Let's begin with a lysine. It sits at the end of a strand in our target, a C-type lysozyme inhibitor domain-containing protein, and our 81-residue minibinder meets it with both a helix and a loop.

Here is the target: MKNWVVFLGLIFAASSASAGEINIKLPDDTEVTTNSVLYKCGEKNVSVTYYNAGDISLAELELEDETVIASNVISGSGAKYAGGVYIWWTKGETADLYNLMDDPDQSKPTNCVEQ

And here is the starting binder: QRRRGRRSEAAERNRENEENIEKRNARYLLKYAEKYGIPVPSPELDDESWPKVKEFLKLFDPPAKGDKLPSPEVLRERAQQ

Folding the sequences together gives this model.
Amino acid sequence: MKNWVVFLGLIFAASSASAGEINIKLPDDTEVTTNSVLYKCGEKNVSVTYYNAGDISLAELELEDETVIASNVISGSGAKYAGGVYIWWTKGETADLYNLMDDPDQSKPTNCVEQ
Amino acid sequence: QRRRGRRSEAAERNRENEENIEKRNARYLLKYAEKYGIPVPSPELDDESWPKVKEFLKLFDPPAKGDKLPSPEVLRERAQQ
């Protein structure tokens, strides 16, 4: 008596969760780099991915409720990024996170430290 | 010591990226200072000059307010401090 097992193959219809995508064509030979850094911001963690390509510098902030792309803006020291209502300002191992909805005077940043 | 090694690589890259941004900003800010007659420590960003330029450029940091460059008048006041 042959034992045969019917595998009901679970067809993963991989619903390719279609991830959103932004494509920017840069001049030939432009090197694009990424670097991801985890920060502790009070009791919360914020993951930041830095994109650098020629004179383009972006910070992708993975905040509790949203992801924000912040573009580098002029500053005297460190690296300052602005996106939406947020300012992300790095200086060495630390960064300050501003939310202009809660702190229009930029006097109460959340202090963050690289982990 | 393993954690230190990995953090060291990402942190080192982050330090290098930040410095590149600072030097890019410095090119603009030194031109701004010179345009309005504010003496700069060096027009060059070589290794010898960079520490002095970096310290000078802190004059452009707002006191945690606004996202504008300080006016020439404000910069002159800060430079006299």

That lysine is target K91. The binder's first helix lies across the neighbouring strands, while later segments approach the target loop from V73 to G78. Every structure and binding effect here is computed, not measured. Each mutant edits the working design, the best binder so far, and replaces it only if predicted binding improves.

## Mutant 1: E18D/R24Q/F60L

In the first helix, E18 rests against target G78 and K91 and hydrogen-bonds to T90 and the G92 backbone. Binder R24 bonds to target D55, S57 and N72, while F60, in the second helix, grazes target G76.

Together, the edits are predicted to weaken binding greatly. No reliable arrangement of the complex emerges, so we can't read new contacts or blame one edit.

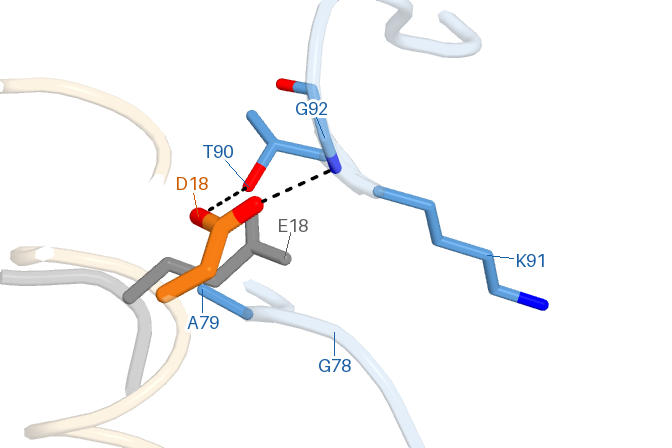
E18D near target T90, K91 and G92, with the old side chain gray, the new one orange and target residues blue. Each close-up shows one of several predicted models, with close polar atoms joined by dashes; the description keeps to bonds found in a majority of the models.

## Mutant 2: N14Y

A turn earlier, binder N14 touches target V37 and hydrogen-bonds to Y39 and E114. With tyrosine, predicted binding is about unchanged. The ring meets target Y50 and its hydroxyl bonds to Y81 and T90, apparently an even trade. We keep asparagine.

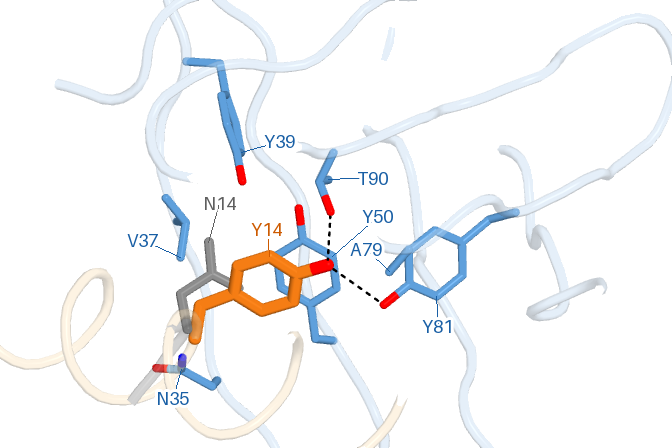
N14Y among target V37, Y39, Y50, Y81 and T90.

## Mutant 3: E73R

Binder E73, in the third helix, has no lasting contact with the target. Reversing its charge is predicted to strengthen binding, and E73R enters the working design. The arginine finds no lasting partner either, so the contacts don't explain the gain.

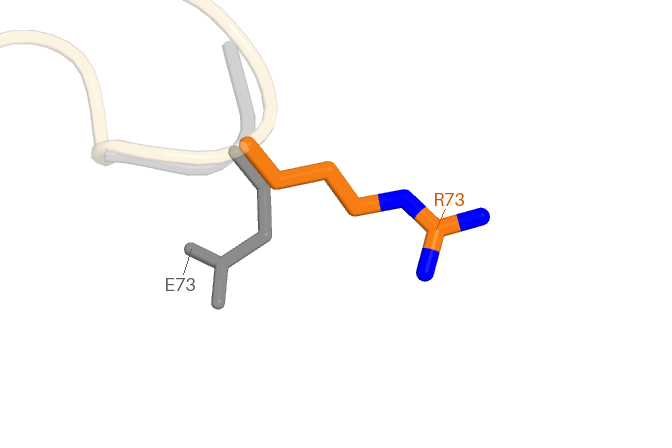
E73R, with no target residue near enough to draw.

## Mutant 4: A11Q/Y36H

Both positions lie in the first helix, where A11 brushes target E114 and Y36 stays clear of the interface. The pair leaves predicted binding much as it was. Q11 does hydrogen-bond to the backbone of target Q115, but neither edit is kept from this mutant.

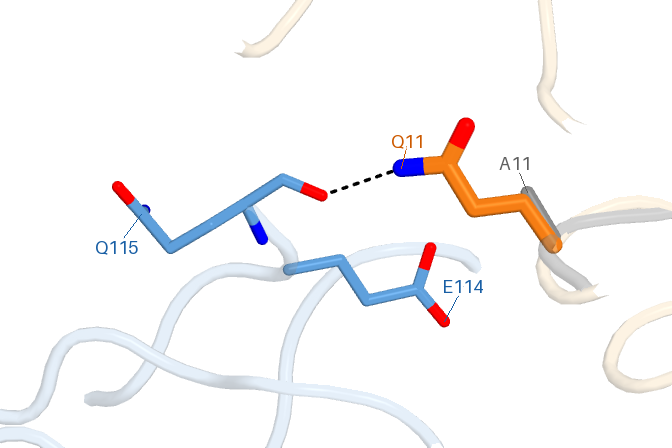
A11Q beside target E114 and Q115.

## Mutant 5: N14Q/E44D/D67G

Binder N14 still faces target V37, Y39 and E114. In the binder's loops, E44 has no regular partner, while D67 forms a salt bridge with target K80 and a hydrogen bond with Q106.

This combination is predicted to strengthen binding, so all three edits go forward. Q14 lies against target Y50, and G67 bonds to target K80 through its backbone. Binder N17 gains bonds to target N52 and Y81, and binder P63 settles on target W89. Helix and loop may both seat better, though we can't divide the credit.

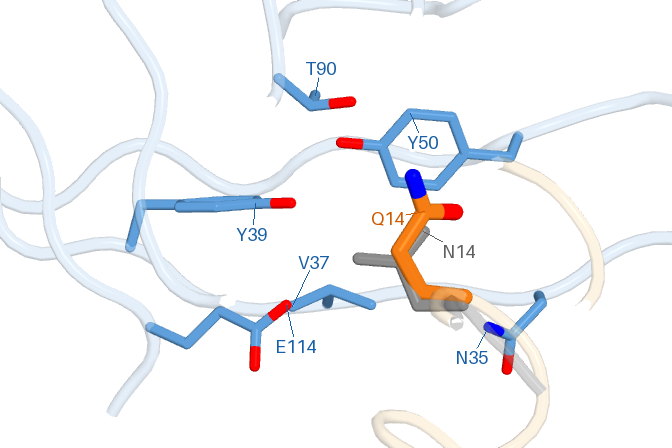
N14Q near target V37, Y39, Y50 and E114.

## Mutant 6: E18D/D61Y

Binder E18 reaches target T90 and the G92 backbone, and the loop residue D61 hydrogen-bonds to target S77. Changing both is predicted to weaken binding severely. D18 holds only the T90 bond, and Y61 just skims target S77 and K91. Aspartate may be too short and tyrosine too bulky, but the effects are entangled.

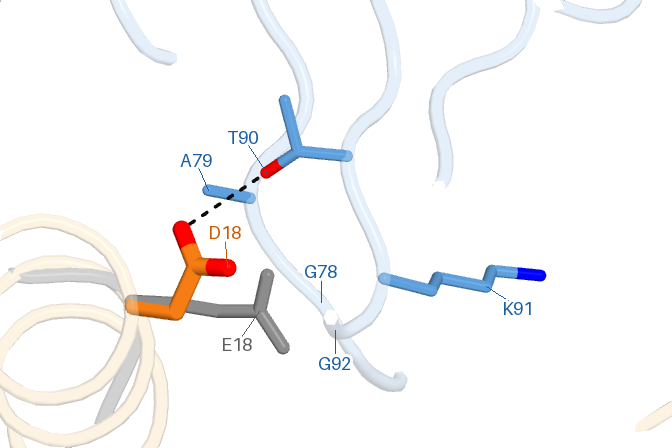
E18D facing target G78, T90, K91 and G92.

## Mutant 7: E18P

Now E18 changes alone, in its place between target G78 and the stretch from T90 to G92. Proline is predicted to weaken binding sharply. It keeps none of those contacts, and binder A10, R15 and N17 lose hydrogen bonds too. Lacking a backbone amide hydrogen, proline probably disturbs the helix as well as removing the carboxylate.

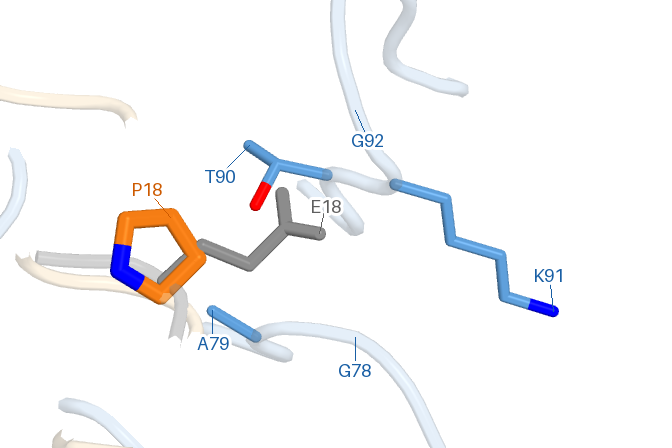
E18P beside target G78, T90 and G92.

## Mutant 8: R15E/K65R

Binder R15 lies along target G92 and E93, bonding to the G92 backbone and pairing with E114. The loop residue K65 touches target D105. These edits are predicted to weaken binding, and neither new side chain holds a contact. Placing glutamate near two target glutamates is a plausible cost, although K65R may contribute.

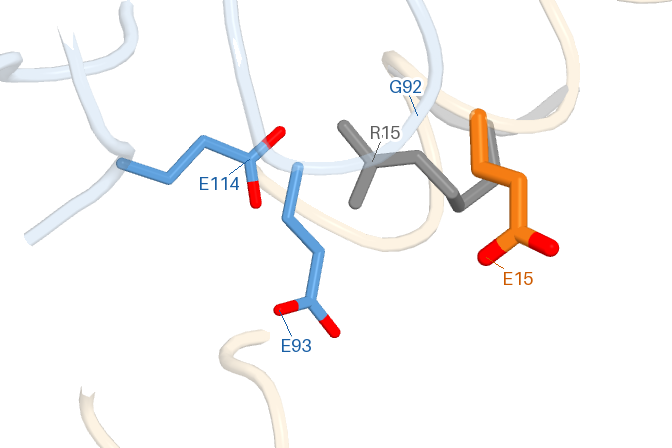
R15E near target G92, E93 and E114.

## Mutant 9: Q14W/K65H

Binder Q14 leans on target Y50, and binder K65 on target D105. The mutant is predicted to weaken binding greatly. W14 spreads over target V37, Y50, A79, Y81 and T90, while H65 hardly reaches target D105. Meanwhile, binder A10 and R15 lose their bonds to target N35 and G92. Perhaps the indole makes room by displacing the helix, but we haven't seen it alone.

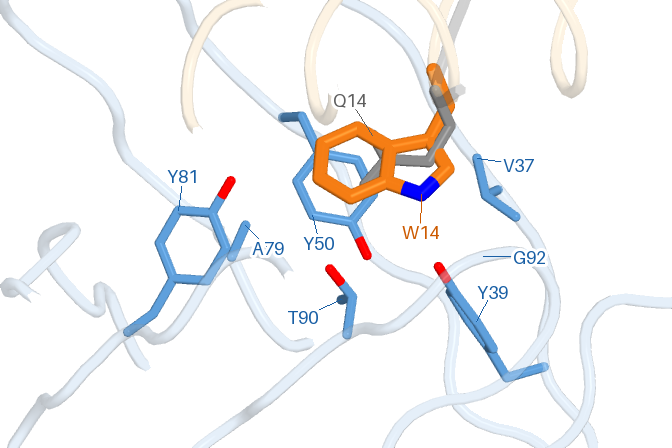
Q14W among target V37, Y50, A79, Y81 and T90.

## Mutant 10: A11Q/L57Q

Binder A11 makes glancing contact with target E114, as does L57, in the second helix, with target G76. The two glutamines are predicted to strengthen binding, and both join the working design.

Q11 rests on target E114 and bonds to the Q115 backbone. Q57 bonds to the backbone of target G76, and binder Y28 now meets target I74. Glycine leaves its backbone accessible, which should suit an amide. Since A11Q made little difference alongside Y36H, L57Q is the likelier contributor, though the gain may need both.

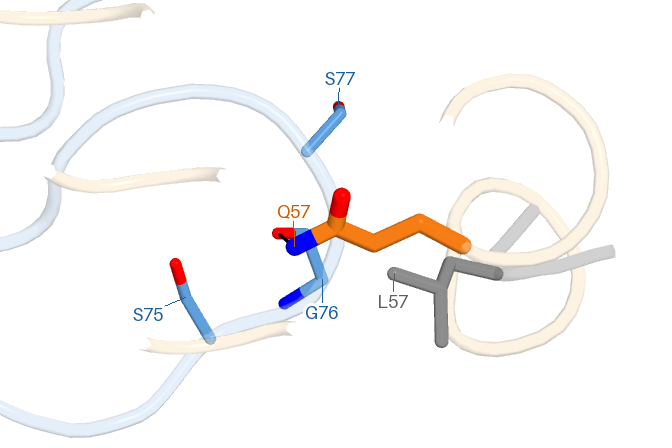
L57Q beside target S75, G76 and S77.

## Mutant 11: E18W/I21T

Binder E18 bonds to target T90 and G92, and a turn later binder I21 covers target S57, A79 and Y81. Replacing them is predicted to weaken binding by a wide margin. W18 turns toward target Y50, while T21 bonds to target S57 and touches N72. Binder A10 and Q11 lose contacts, suggesting a shifted helix.

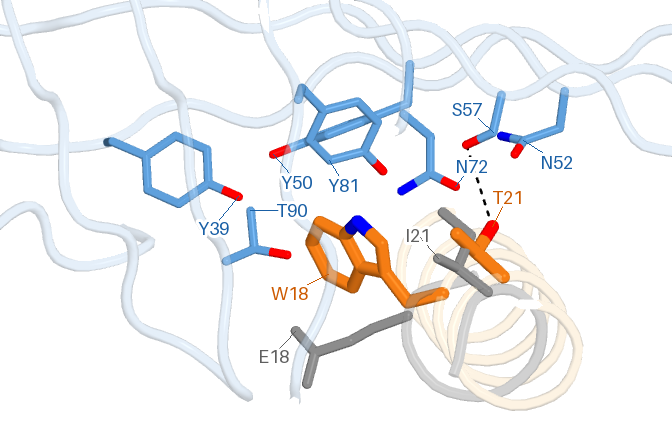
E18W/I21T with target Y50, S57, N72 and Y81.

## Mutant 12: E18W

Here I21 stays, and only the glutamate bonded to target T90 and G92 changes. Tryptophan by itself is predicted to weaken binding greatly. It touches target Y50 and T90 and bonds to Y81, but binder R15 lets go of target G92. The ring seems too large for the glutamate's niche.

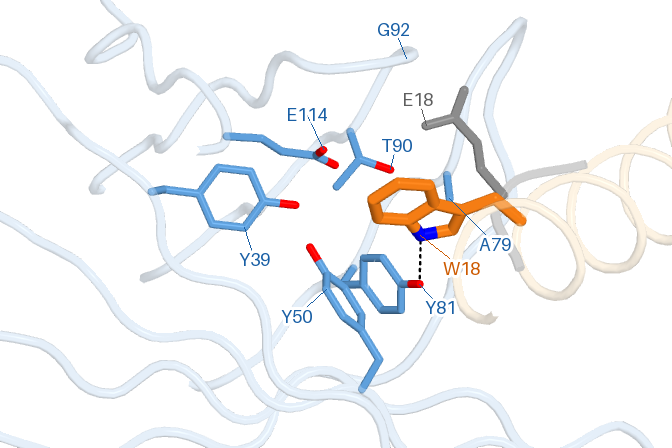
E18W near target Y50, Y81, T90 and G92.

## Mutant 13: E22Q/K65E

Binder E22 hydrogen-bonds to the backbone of target G78, and binder K65 sits at the fringe of target D105. This pair is predicted to weaken binding. Q22 stays against G78 without the bond, and E65 brings negative charge close to D105. The lost bond, the repulsion or both could be responsible.

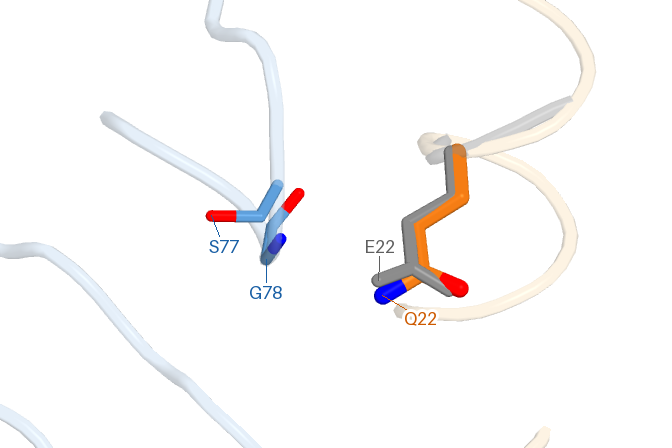
E22Q beside target S77 and G78.

## Mutant 14: Q11N/N25I/F60L

Binder Q11 contacts target E114 and Q115, binder N25 touches target I74, and binder F60 grazes target G76. The three edits are predicted to weaken binding. N11 and I25 keep the same partners, and L60 covers target I74 through G76. However, binder Y28 and L29 leave I74, and binder Q57 loses its G76 bond. The new hydrophobic residues may be crowding out their neighbours.

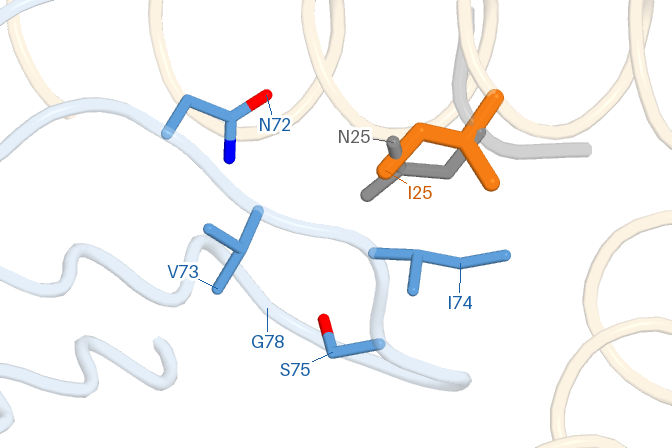
N25I near target N72, I74 and S75.

## Mutant 15: E18L

What about a nonpolar side chain of similar size where E18 bonds to target T90 and G92? Leucine is predicted to weaken binding, though less drastically than tryptophan. It fits against target G78, A79, K91 and G92, but its side chain cannot hydrogen-bond. Filling the space appears to supply only part of what glutamate offers.

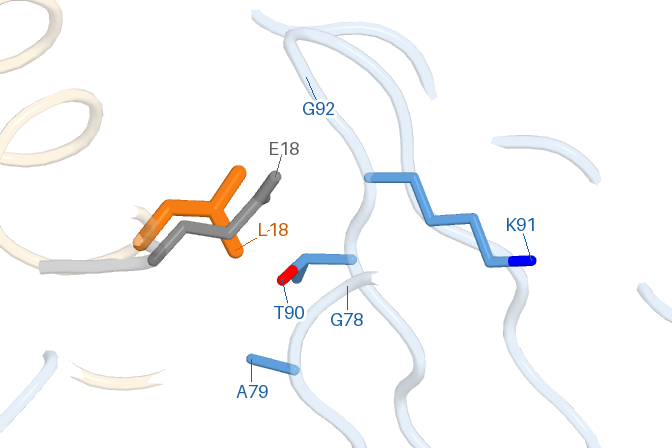
E18L among target G78, A79, K91 and G92.

## Mutant 16: N17Y

In the first helix, N17 hydrogen-bonds to target N52 and Y81. Tyrosine here is predicted to weaken binding. It bonds to target T33 and lies across N35, Y50 and N52, but that broader contact apparently doesn't repay the loss of the small amide's bonds.

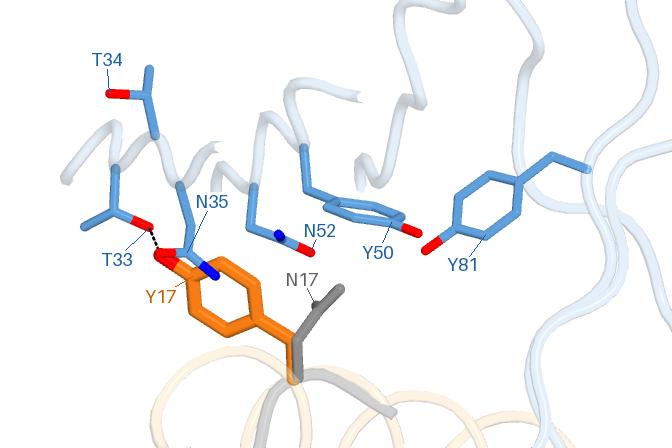
N17Y with target T33, N35, Y50, N52 and Y81.

## Mutant 17: I21V/D61I

Binder I21 covers target S57, A79 and Y81, while binder D61 bonds to target S77 and forms a salt bridge with K91. These edits are predicted to weaken binding severely. V21 retains only A79, and I61 moves toward target I74 through G76, abandoning the lysine. Reduced packing and lost charge pairing could both matter.

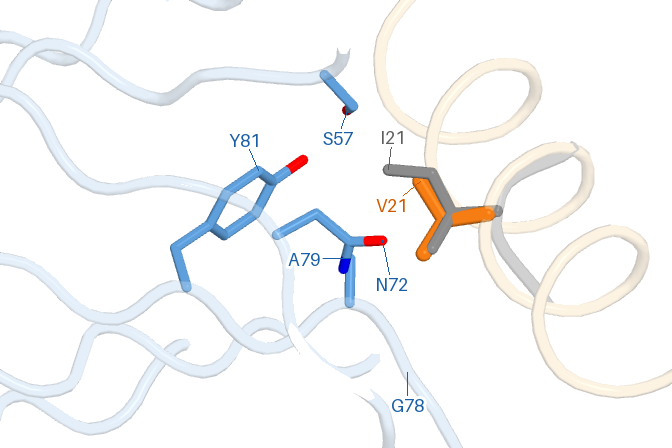
I21V near target S57, A79 and Y81.

## What this target wants

The best design is mutant 10, carrying A11Q/N14Q/E44D/L57Q/D67G/E73R. Together, these edits are predicted to strengthen binding greatly over the start.

Here is its sequence: QRRRGRRSEAQERQRENEENIEKRNARYLLKYAEKYGIPVPSPDLDDESWPKVKEFQKLFDPPAKGGKLPSPRVLRERAQQ

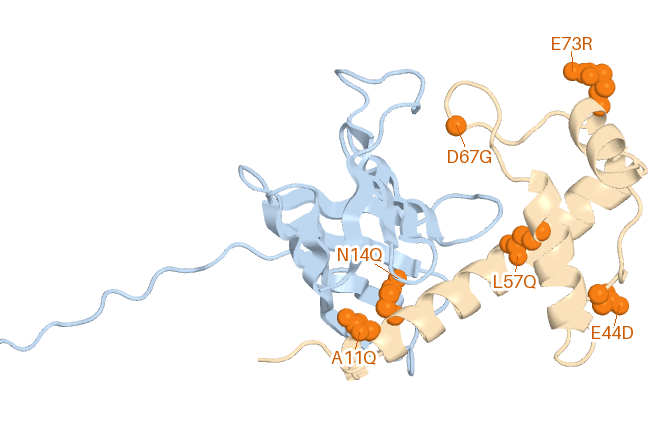
The final complex, with the target pale blue, the binder pale orange and side chains that differ from the start as orange spheres.

Most clearly, the predictions favor glutamate at binder position 18, with the reach and polarity to bond to target T90 and G92. They also prefer asparagine to tyrosine at 17, facing target N52 and Y81.

The other interface preferences come from combined edits and are less certain. Along the first helix, they point to glutamine at 11 and 14, arginine at 15 beside target E114, isoleucine at 21 over target A79, and glutamate at 22 for the backbone of target G78. Binder N25, Y28, L29 and L69 gather around target I74. Further along, the predictions favor an amide at 57 for the backbone of target G76, and aspartate at 61 for target S77 and our opening lysine, K91.

They argue against proline at 18, tryptophan at 18 and probably 14, and acidic residues facing target E114 or D105. Several weaker predicted binders gain contacts at the edited position while losing them nearby, so judge each new side chain by what its neighbours keep as well.